# Tuning an antibody against a Paenibacillus helix-turn-helix protein

The target is a helix-turn-helix protein from Paenibacillus: MSNKSNEKITTIGLDIRESRLKLKYSQAQLALKLDVDKTTISAWERDIRFPNEDYLLRLSTVLGLSLRHLLMVSKNKKMAGLTT

The starting antibody Fv, with each chain numbered sequentially, is: VH: QVQLQESGPGLVKPSQTLSLTCSFSGFSANDDFARLGWIRQPSGKGLEWLAYISYKDSAIYNPSLKSRLTISKDTSKNQVSLKITSVTAADTAVYFCARTKLFIPRYWGQGTLVTVSS VL: DIQMTQSTSSLSASVGDRVTITCRASQRIQRFLAWYQQKPGKAVKLLIYYASDLHSGVPSRFSGSGSGTDYTLTISSLQQEDFATYFCQQSESPHLTFGQGTKLEIK

Here is the predicted structure of the unmutated complex.
Amino acid sequence: MSNKSNEKITTIGLDIRESRLKLKYSQAQLALKLDVDKTTISAWERDIRFPNEDYLLRLSTVLGLSLRHLLMVSKNKKMAGLTT
Amino acid sequence: QVQLQESGPGLVKPSQTLSLTCSFSGFSANDDFARLGWIRQPSGKGLEWLAYISYKDSAIYNPSLKSRLTISKDTSKNQVSLKITSVTAADTAVYFCARTKLFIPRYWGQGTLVTVSS
Amino acid sequence: DIQMTQSTSSLSASVGDRVTITCRASQRIQRFLAWYQQKPGKAVKLLIYYASDLHSGVPSRFSGSGSGTDYTLTISSLQQEDFATYFCQQSESPHLTFGQGTKLEIK
Repeated sequence: MSNKSNEKITTIGLDIRESRLKLKYSQAQLALKLDVDKTTISAWERDIRFPNEDYLLRLSTVLGLSLRHLLMVSKNKKMAGLTT
Repeated sequence: QVQLQESGPGLVKPSQTLSLTCSFSGFSANDDFARLGWIRQPSGKGLEWLAYISYKDSAIYNPSLKSRLTISKDTSKNQVSLKITSVTAADTAVYFCARTKLFIPRYWGQGTLVTVSS
Repeated sequence: DIQMTQSTSSLSASVGDRVTITCRASQRIQRFLAWYQQKPGKAVKLLIYYASDLHSGVPSRFSGSGSGTDYTLTISSLQQEDFATYFCQQSESPHLTFGQGTKLEIK
């Protein structure tokens, strides 16, 4: 087995999954809070699909994460910048 | 461009089943993030949410009415339907169809009046 | 579940007035609060979501504010077309609940 010395790479999907698990929510429970299907949560957590700004706002509130942080950890920087 | 139009019976007798249909256009029936739902307003009273349904047919119902409600969708006809069983005069209301996203009914139909009377 | 209360059922005002309508939630709703305008025989219109964000096409004279349990809708300079009933709605929970409405009437 290869032992890669990869540093932890923070992604939107990883942040969602880690925060959800810390709060002890199932994917189905989080999906209900976000008004989406469970498969959408799974796709977001695996970085296959990405939440838009409205969903990032609700995710940040429900999970206790900074919206600015979530936007900054996005792998694809084509999302609109957040300014205050 | 987003349009929703309710169709209902106008008058229903007590104990019968009320059936409502909403025809919609100007958006995809398969939008993963939107739900279609029903809200009613008795005369001179507030708005009461009834149900909504996802593109994958997952439904959520108002718990106080759940035993009497059935929501369904026909994607091929761009329609969403609601049935309310065992109606009484308390079910007299204007019934609205709405497209909901993030628990916000963002686009509403004009409503259809249903009267439950002997 | 979450009860929404609009303590004022009707308000009288004149064109040009500044009008404030209030809404209280039975628990904290984290700014997941929407405002709607209703006129008889017309589709209900969304005005504001997330307590203060204007929906597309809504005139800038409408504004929203609040946090926790207490929220307000403000019309900064009332126009003739603004005489209507206004509802708040919490969007925190999948079980949607509305305030009972505040009717804004011409003085």

Every structure and binding outcome here is a computed prediction, and none has been checked by experiment.

## Heavy CDR3 and the two CDR1 loops

What does an added hydroxyl do in heavy CDR3, with F103Y? Predicted affinity rises. Heavy Phe103 rests against target Lys33, Asp35 and Arg58, and its backbone hydrogen-bonds to Asp35. Tyrosine keeps the Asp35 contacts but settles against target Leu32, hydrogen-bonding to that residue's backbone. The new bond probably explains the gain. This candidate becomes the parent, the design on which further substitutions are made and judged.

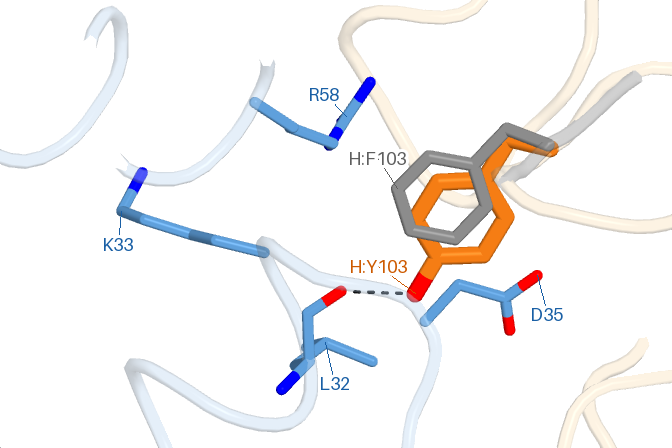
Heavy F103Y, with the old side chain in gray, the new one in orange, and target Leu32, Lys33, Asp35 and Arg58 in blue. The close-ups each come from a single predicted structure, whose polar contacts are dashed; the text follows the consensus of the predictions, so the two can differ.

How does valine fare at the same position, with heavy Y103V? Predicted affinity falls sharply, and the parent stays. No reliable bound arrangement emerges, so there are no new contacts to inspect. Valine is short and has no hydroxyl, so it is unlikely to reproduce tyrosine's packing or its bond to target Leu32.

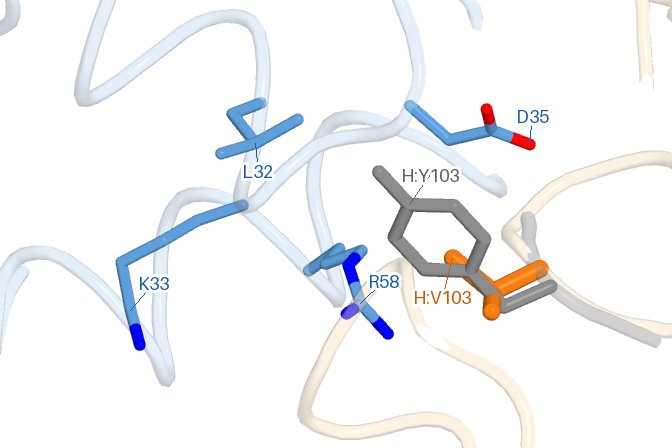
Heavy Y103V beside target Leu32, Lys33, Asp35 and Arg58.

What about an acid in light CDR1, with F32D? The substitution is computed to be strongly unfavorable and is dropped. In the parent, light Phe32 lies against target Arg58 and Thr61, whereas the candidate cannot be placed with confidence. Aspartate might seem a natural partner for arginine, but this stretch of helix appears to need a broad surface to rest against more than an opposite charge.

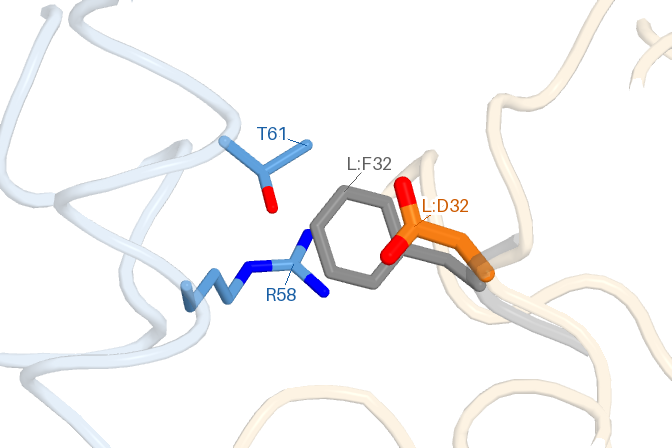
Light F32D laid onto the parent's pose, near target Arg58 and Thr61.

What happens when heavy L102Y is paired with light F32L? Predicted affinity falls steeply, and neither is kept. Heavy Leu102 normally fits against target Asp54 and Tyr55 while its backbone bonds to target Asp35. Tyrosine may crowd that space, and leucine at light 32 gives up the flat ring beside target Arg58. With both changed together and the binding mode uncertain, the loss cannot be assigned to either.

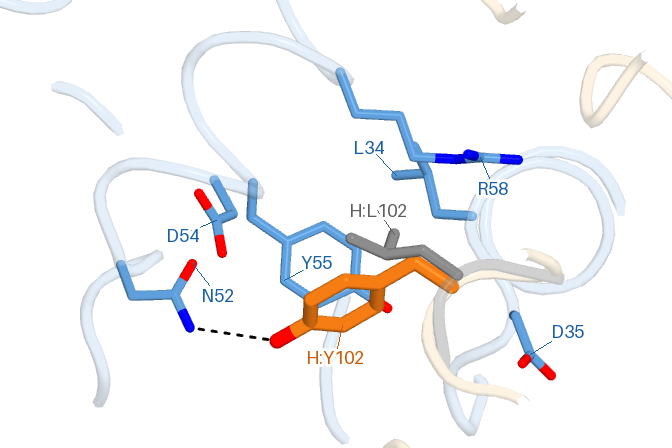
Heavy L102Y among target Leu34, Asp35, Asn52, Asp54, Tyr55 and Arg58.

Does a positive charge suit heavy CDR3, with Y103K? It is computed to be highly unfavorable, so tyrosine stays. Lysine could in principle pair with target Asp35, but no dependable complex is predicted. Like valine, it lacks an aromatic ring, which suggests that ring packing matters here and that a long, flexible chain cannot replace it.

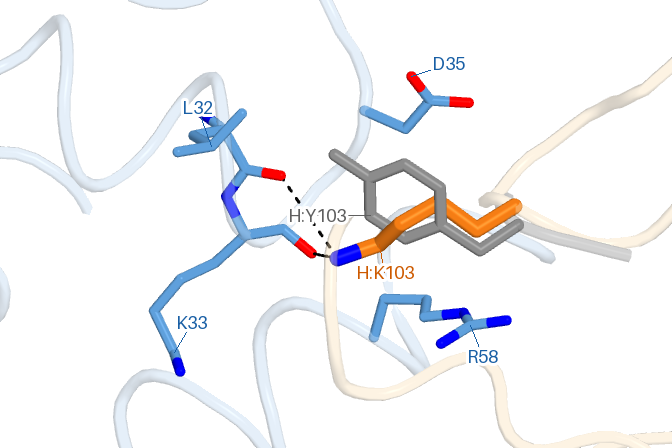
Heavy Y103K with target Leu32, Lys33, Asp35 and Arg58.

How do two larger side chains, heavy F33Y and heavy L102W, behave together? Predicted affinity falls a long way, and the pair is set aside. In the parent, heavy Phe33 sits against target Val36, Thr40 and Tyr55, and heavy Leu102 touches that same tyrosine. The candidate has no trustworthy pose. Crowding at heavy 102 would fit both this result and the earlier tyrosine there, although neither candidate tests that position alone.

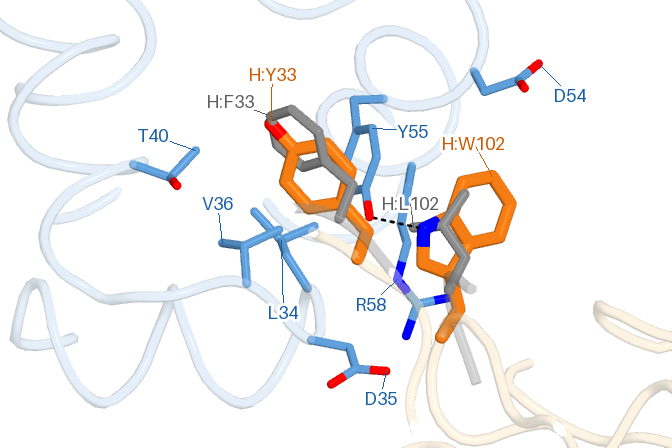
Heavy L102W and F33Y near target Asp35, Val36, Thr40, Asp54, Tyr55 and Arg58.

## Around target Arg58

What does histidine bring to light CDR3, with S91H? The substitution is computed to be favorable, and this candidate is the new parent. Light Ser91 hydrogen-bonds to target Arg58 through its backbone, and histidine does the same. The contacts therefore do not explain the improvement.

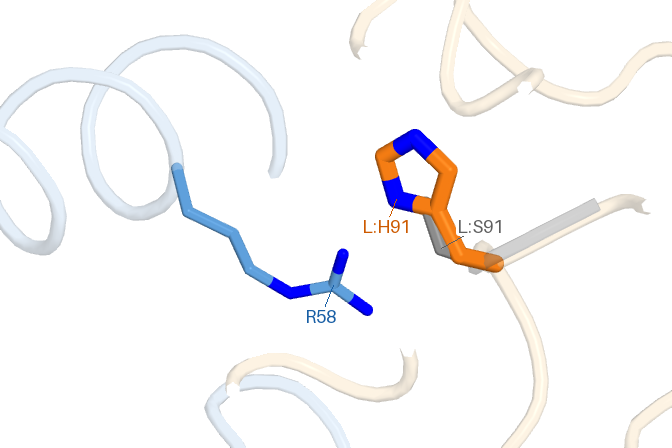
Light S91H next to target Arg58.

With that histidine in place, what is the effect of the reversion heavy Y103F? Predicted affinity falls, though less than with valine or lysine. Phenylalanine returns to target Lys33 and Arg58 and holds on to Asp35, but loses the packing and hydrogen bond with target Leu32. The ring seems to meet the basic need at this position, with the hydroxyl adding to it. The parent keeps its tyrosine.

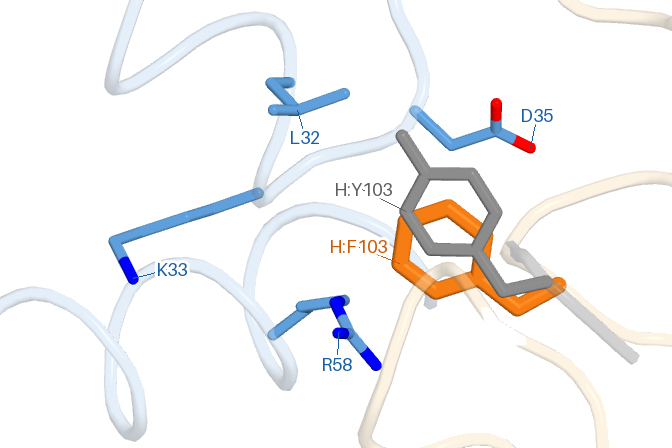
Heavy Y103F alongside target Leu32, Lys33, Asp35 and Arg58.

How does light F32D fare in this newer parent? Once again predicted affinity falls sharply, and phenylalanine is retained. Its ring now touches target Val62 as well as Arg58 and Thr61, while the aspartate candidate finds no convincing placement. A small charged group is probably a poor match for this partly nonpolar surface.

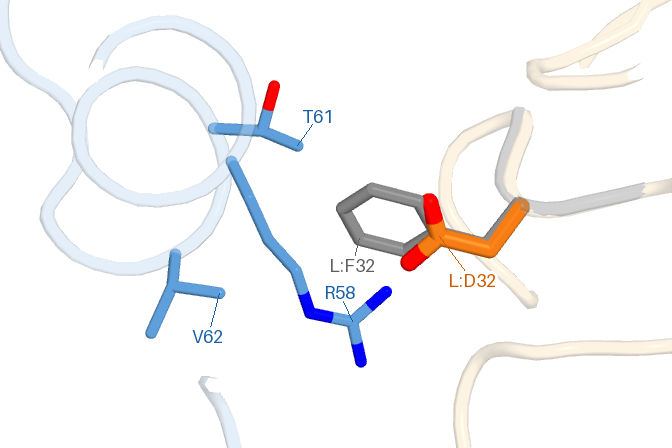
Light F32D overlaid on the parent's pose, with target Arg58, Thr61 and Val62.

## Heavy CDR1 and light CDR2

What follows from two smaller residues in heavy CDR1, F33I and R35S? The pair is computed to be very unfavorable and is not carried forward. Isoleucine removes the ring that meets target Val36, Thr40 and Tyr55, and serine cannot form the salt bridge that heavy Arg35 makes with target Asp35. Either loss could matter, and the predicted complex is too uncertain to say more.

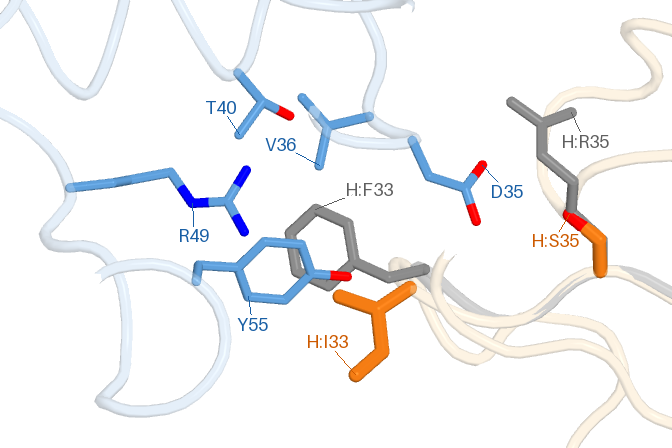
Heavy F33I and R35S laid onto the parent's pose, near target Asp35, Val36, Thr40, Arg49 and Tyr55.

What does heavy R35H do on its own? Predicted affinity falls substantially, leaving the parent unchanged. Histidine still touches target Asp35 and hydrogen-bonds to it, but the salt bridge is gone and the antibody shifts on the target. Histidine is shorter than arginine and mostly neutral, so charge and reach both plausibly count here.

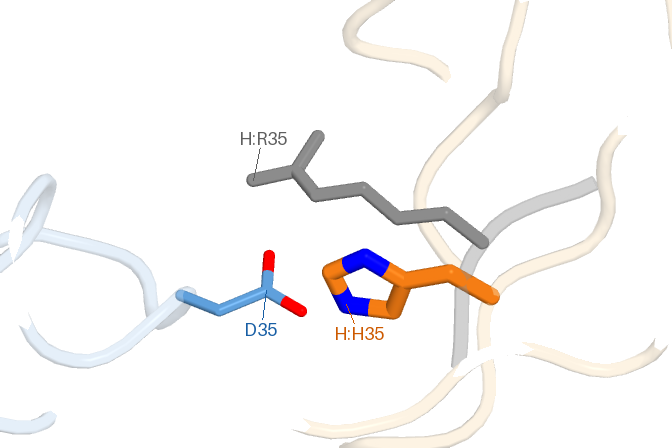
Heavy R35H beside target Asp35.

How does a charge reversal in light CDR2, D53R, play out? Predicted affinity rises, and the candidate takes over as parent. Light Asp53 only grazes target Leu57, whereas the longer arginine lies against it. Elsewhere, light Tyr49 gains packing and a hydrogen bond with target Asp54, and heavy Phe33 comes into contact with target Arg49. Better packing may be responsible, perhaps helped by a positive charge near the target's acidic Glu53 and Asp54.

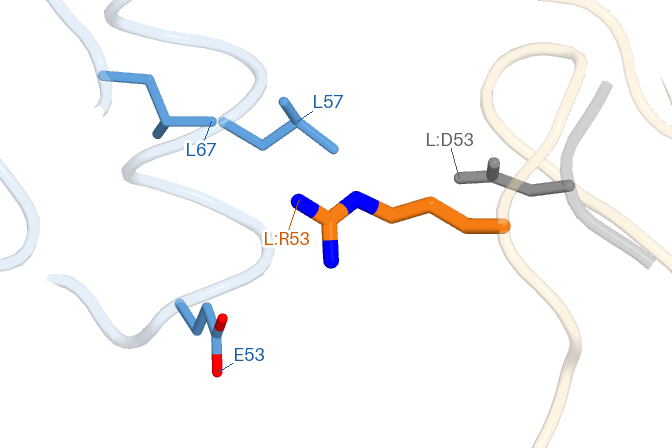
Light D53R with target Glu53, Leu57 and Leu67.

Does a large aromatic suit heavy CDR1, with R35W? It is computed to be strongly unfavorable, and arginine stays. No well-defined complex is predicted. Tryptophan offers plenty of surface but cannot form a salt bridge with target Asp35, a shortcoming it shares with the serine and histidine candidates.

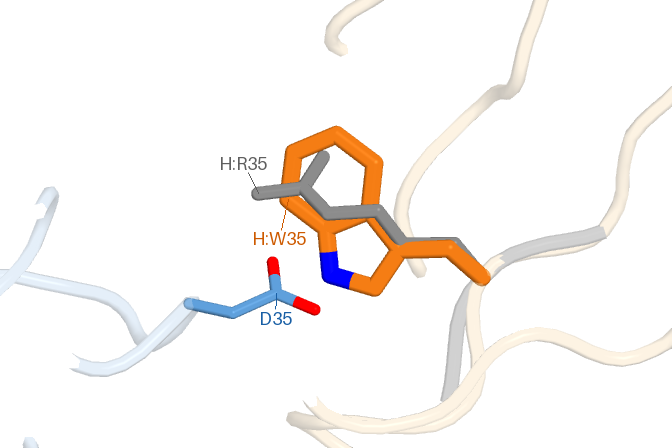
Heavy R35W superimposed on the parent's pose, next to target Asp35.

## Heavy CDR1 and the two CDR3 loops

What happens when heavy F33Y comes with heavy R106E? Predicted affinity rises, and both enter the parent. Heavy Tyr33 keeps phenylalanine's contacts with target Thr40, Arg49 and Tyr55, adds packing against Val36 and Trp44, and hydrogen-bonds to Trp44 and Arg49. Heavy Arg106 forms a salt bridge with target Asp54, while the glutamate replacing it makes no lasting target contact. Meanwhile, target Asp37 switches its salt bridge from heavy Lys56 to heavy Arg35.

The tyrosine's hydrogen bonds are an appealing explanation, but neither substitution is tested alone. The result does suggest that tryptophan was the greater problem in the earlier pairing of heavy F33Y and L102W.

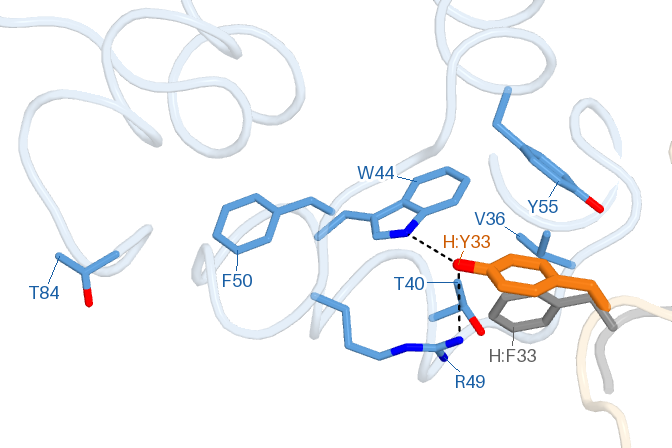
Heavy F33Y among target Val36, Thr40, Trp44, Arg49, Phe50 and Tyr55.

How does heavy K101G combine with light E92Y? Predicted affinity falls steeply, and the parent stands. Heavy Lys101 only brushes target Asp35 and Tyr55, and glycine makes just a glancing contact with target Asp54. Light Tyr92 loses the backbone hydrogen bond that glutamate makes to target Arg58.

The whole antibody also moves. Heavy Tyr33 leaves target Val36 and Thr40 and loses its bond to Arg49, meeting target Asn52 and the Phe50 backbone instead, while heavy Arg35 gains a bond to target Tyr55. Glycine may loosen its loop, or tyrosine may fit poorly, and this candidate cannot separate the two.

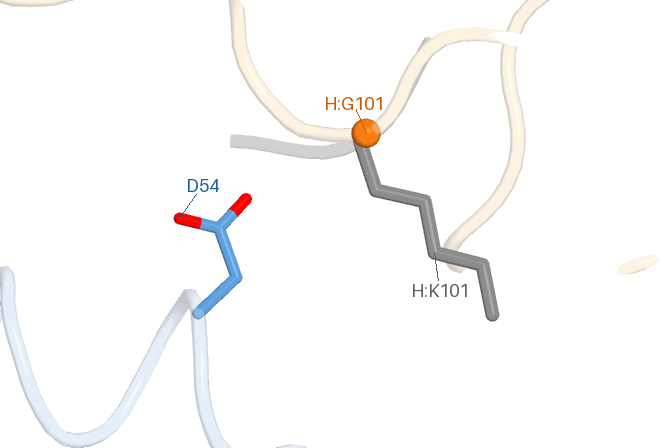
Heavy K101G near target Asp54, with the parent laid onto the candidate's pose.

## The interface as a whole

The best design in the series carries heavy F33Y, F103Y and R106E with light D53R and S91H. Its predicted affinity is far above that of the start, and its interface is modelled with confidence.

Its sequence is: VH: QVQLQESGPGLVKPSQTLSLTCSFSGFSANDDYARLGWIRQPSGKGLEWLAYISYKDSAIYNPSLKSRLTISKDTSKNQVSLKITSVTAADTAVYFCARTKLYIPEYWGQGTLVTVSS VL: DIQMTQSTSSLSASVGDRVTITCRASQRIQRFLAWYQQKPGKAVKLLIYYASRLHSGVPSRFSGSGSGTDYTLTISSLQQEDFATYFCQQHESPHLTFGQGTKLEIK

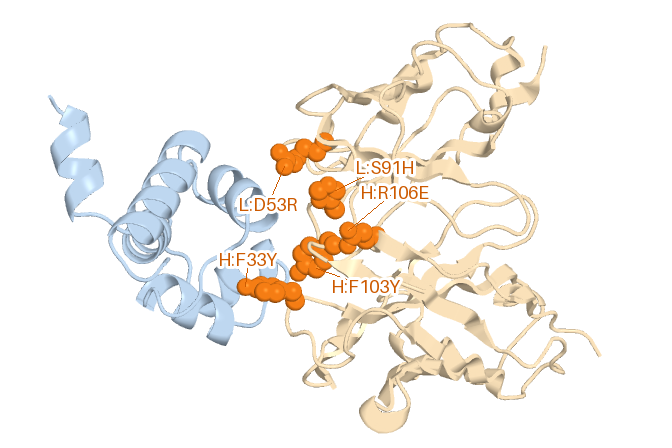
The whole complex, with the target in pale blue, the antibody in pale orange, and side chains that differ from the start as orange spheres.

Around target Asp35, the predictions favor arginine at heavy 35 for its salt bridge, together with backbone hydrogen bonds from heavy 102 and 103. Heavy 103 does best with an aromatic ring, preferably tyrosine, which reaches the backbone of target Leu32. Leucine is the safest choice at heavy 102, though larger aromatics there are tested only in pairs. At heavy 33, tyrosine can bond to target Trp44 and Arg49, and it is favored in combination with heavy Glu106.

Along the target helix from Glu53 to Val62, the predictions favor phenylalanine at light 32, histidine at light 91, and intact backbone bonds from light 91 and 92 to target Arg58. They also favor arginine at light 53, which in the best design lies against target Leu57 and forms salt bridges with target Glu53 and Asp54.

The computed results argue against removing the ring at heavy 103, replacing heavy Arg35, putting aspartate at light 32, or combining heavy Gly101 with light Tyr92. On this target, a nearby opposite charge appears to be a poor reason to give up a well-packed aromatic ring.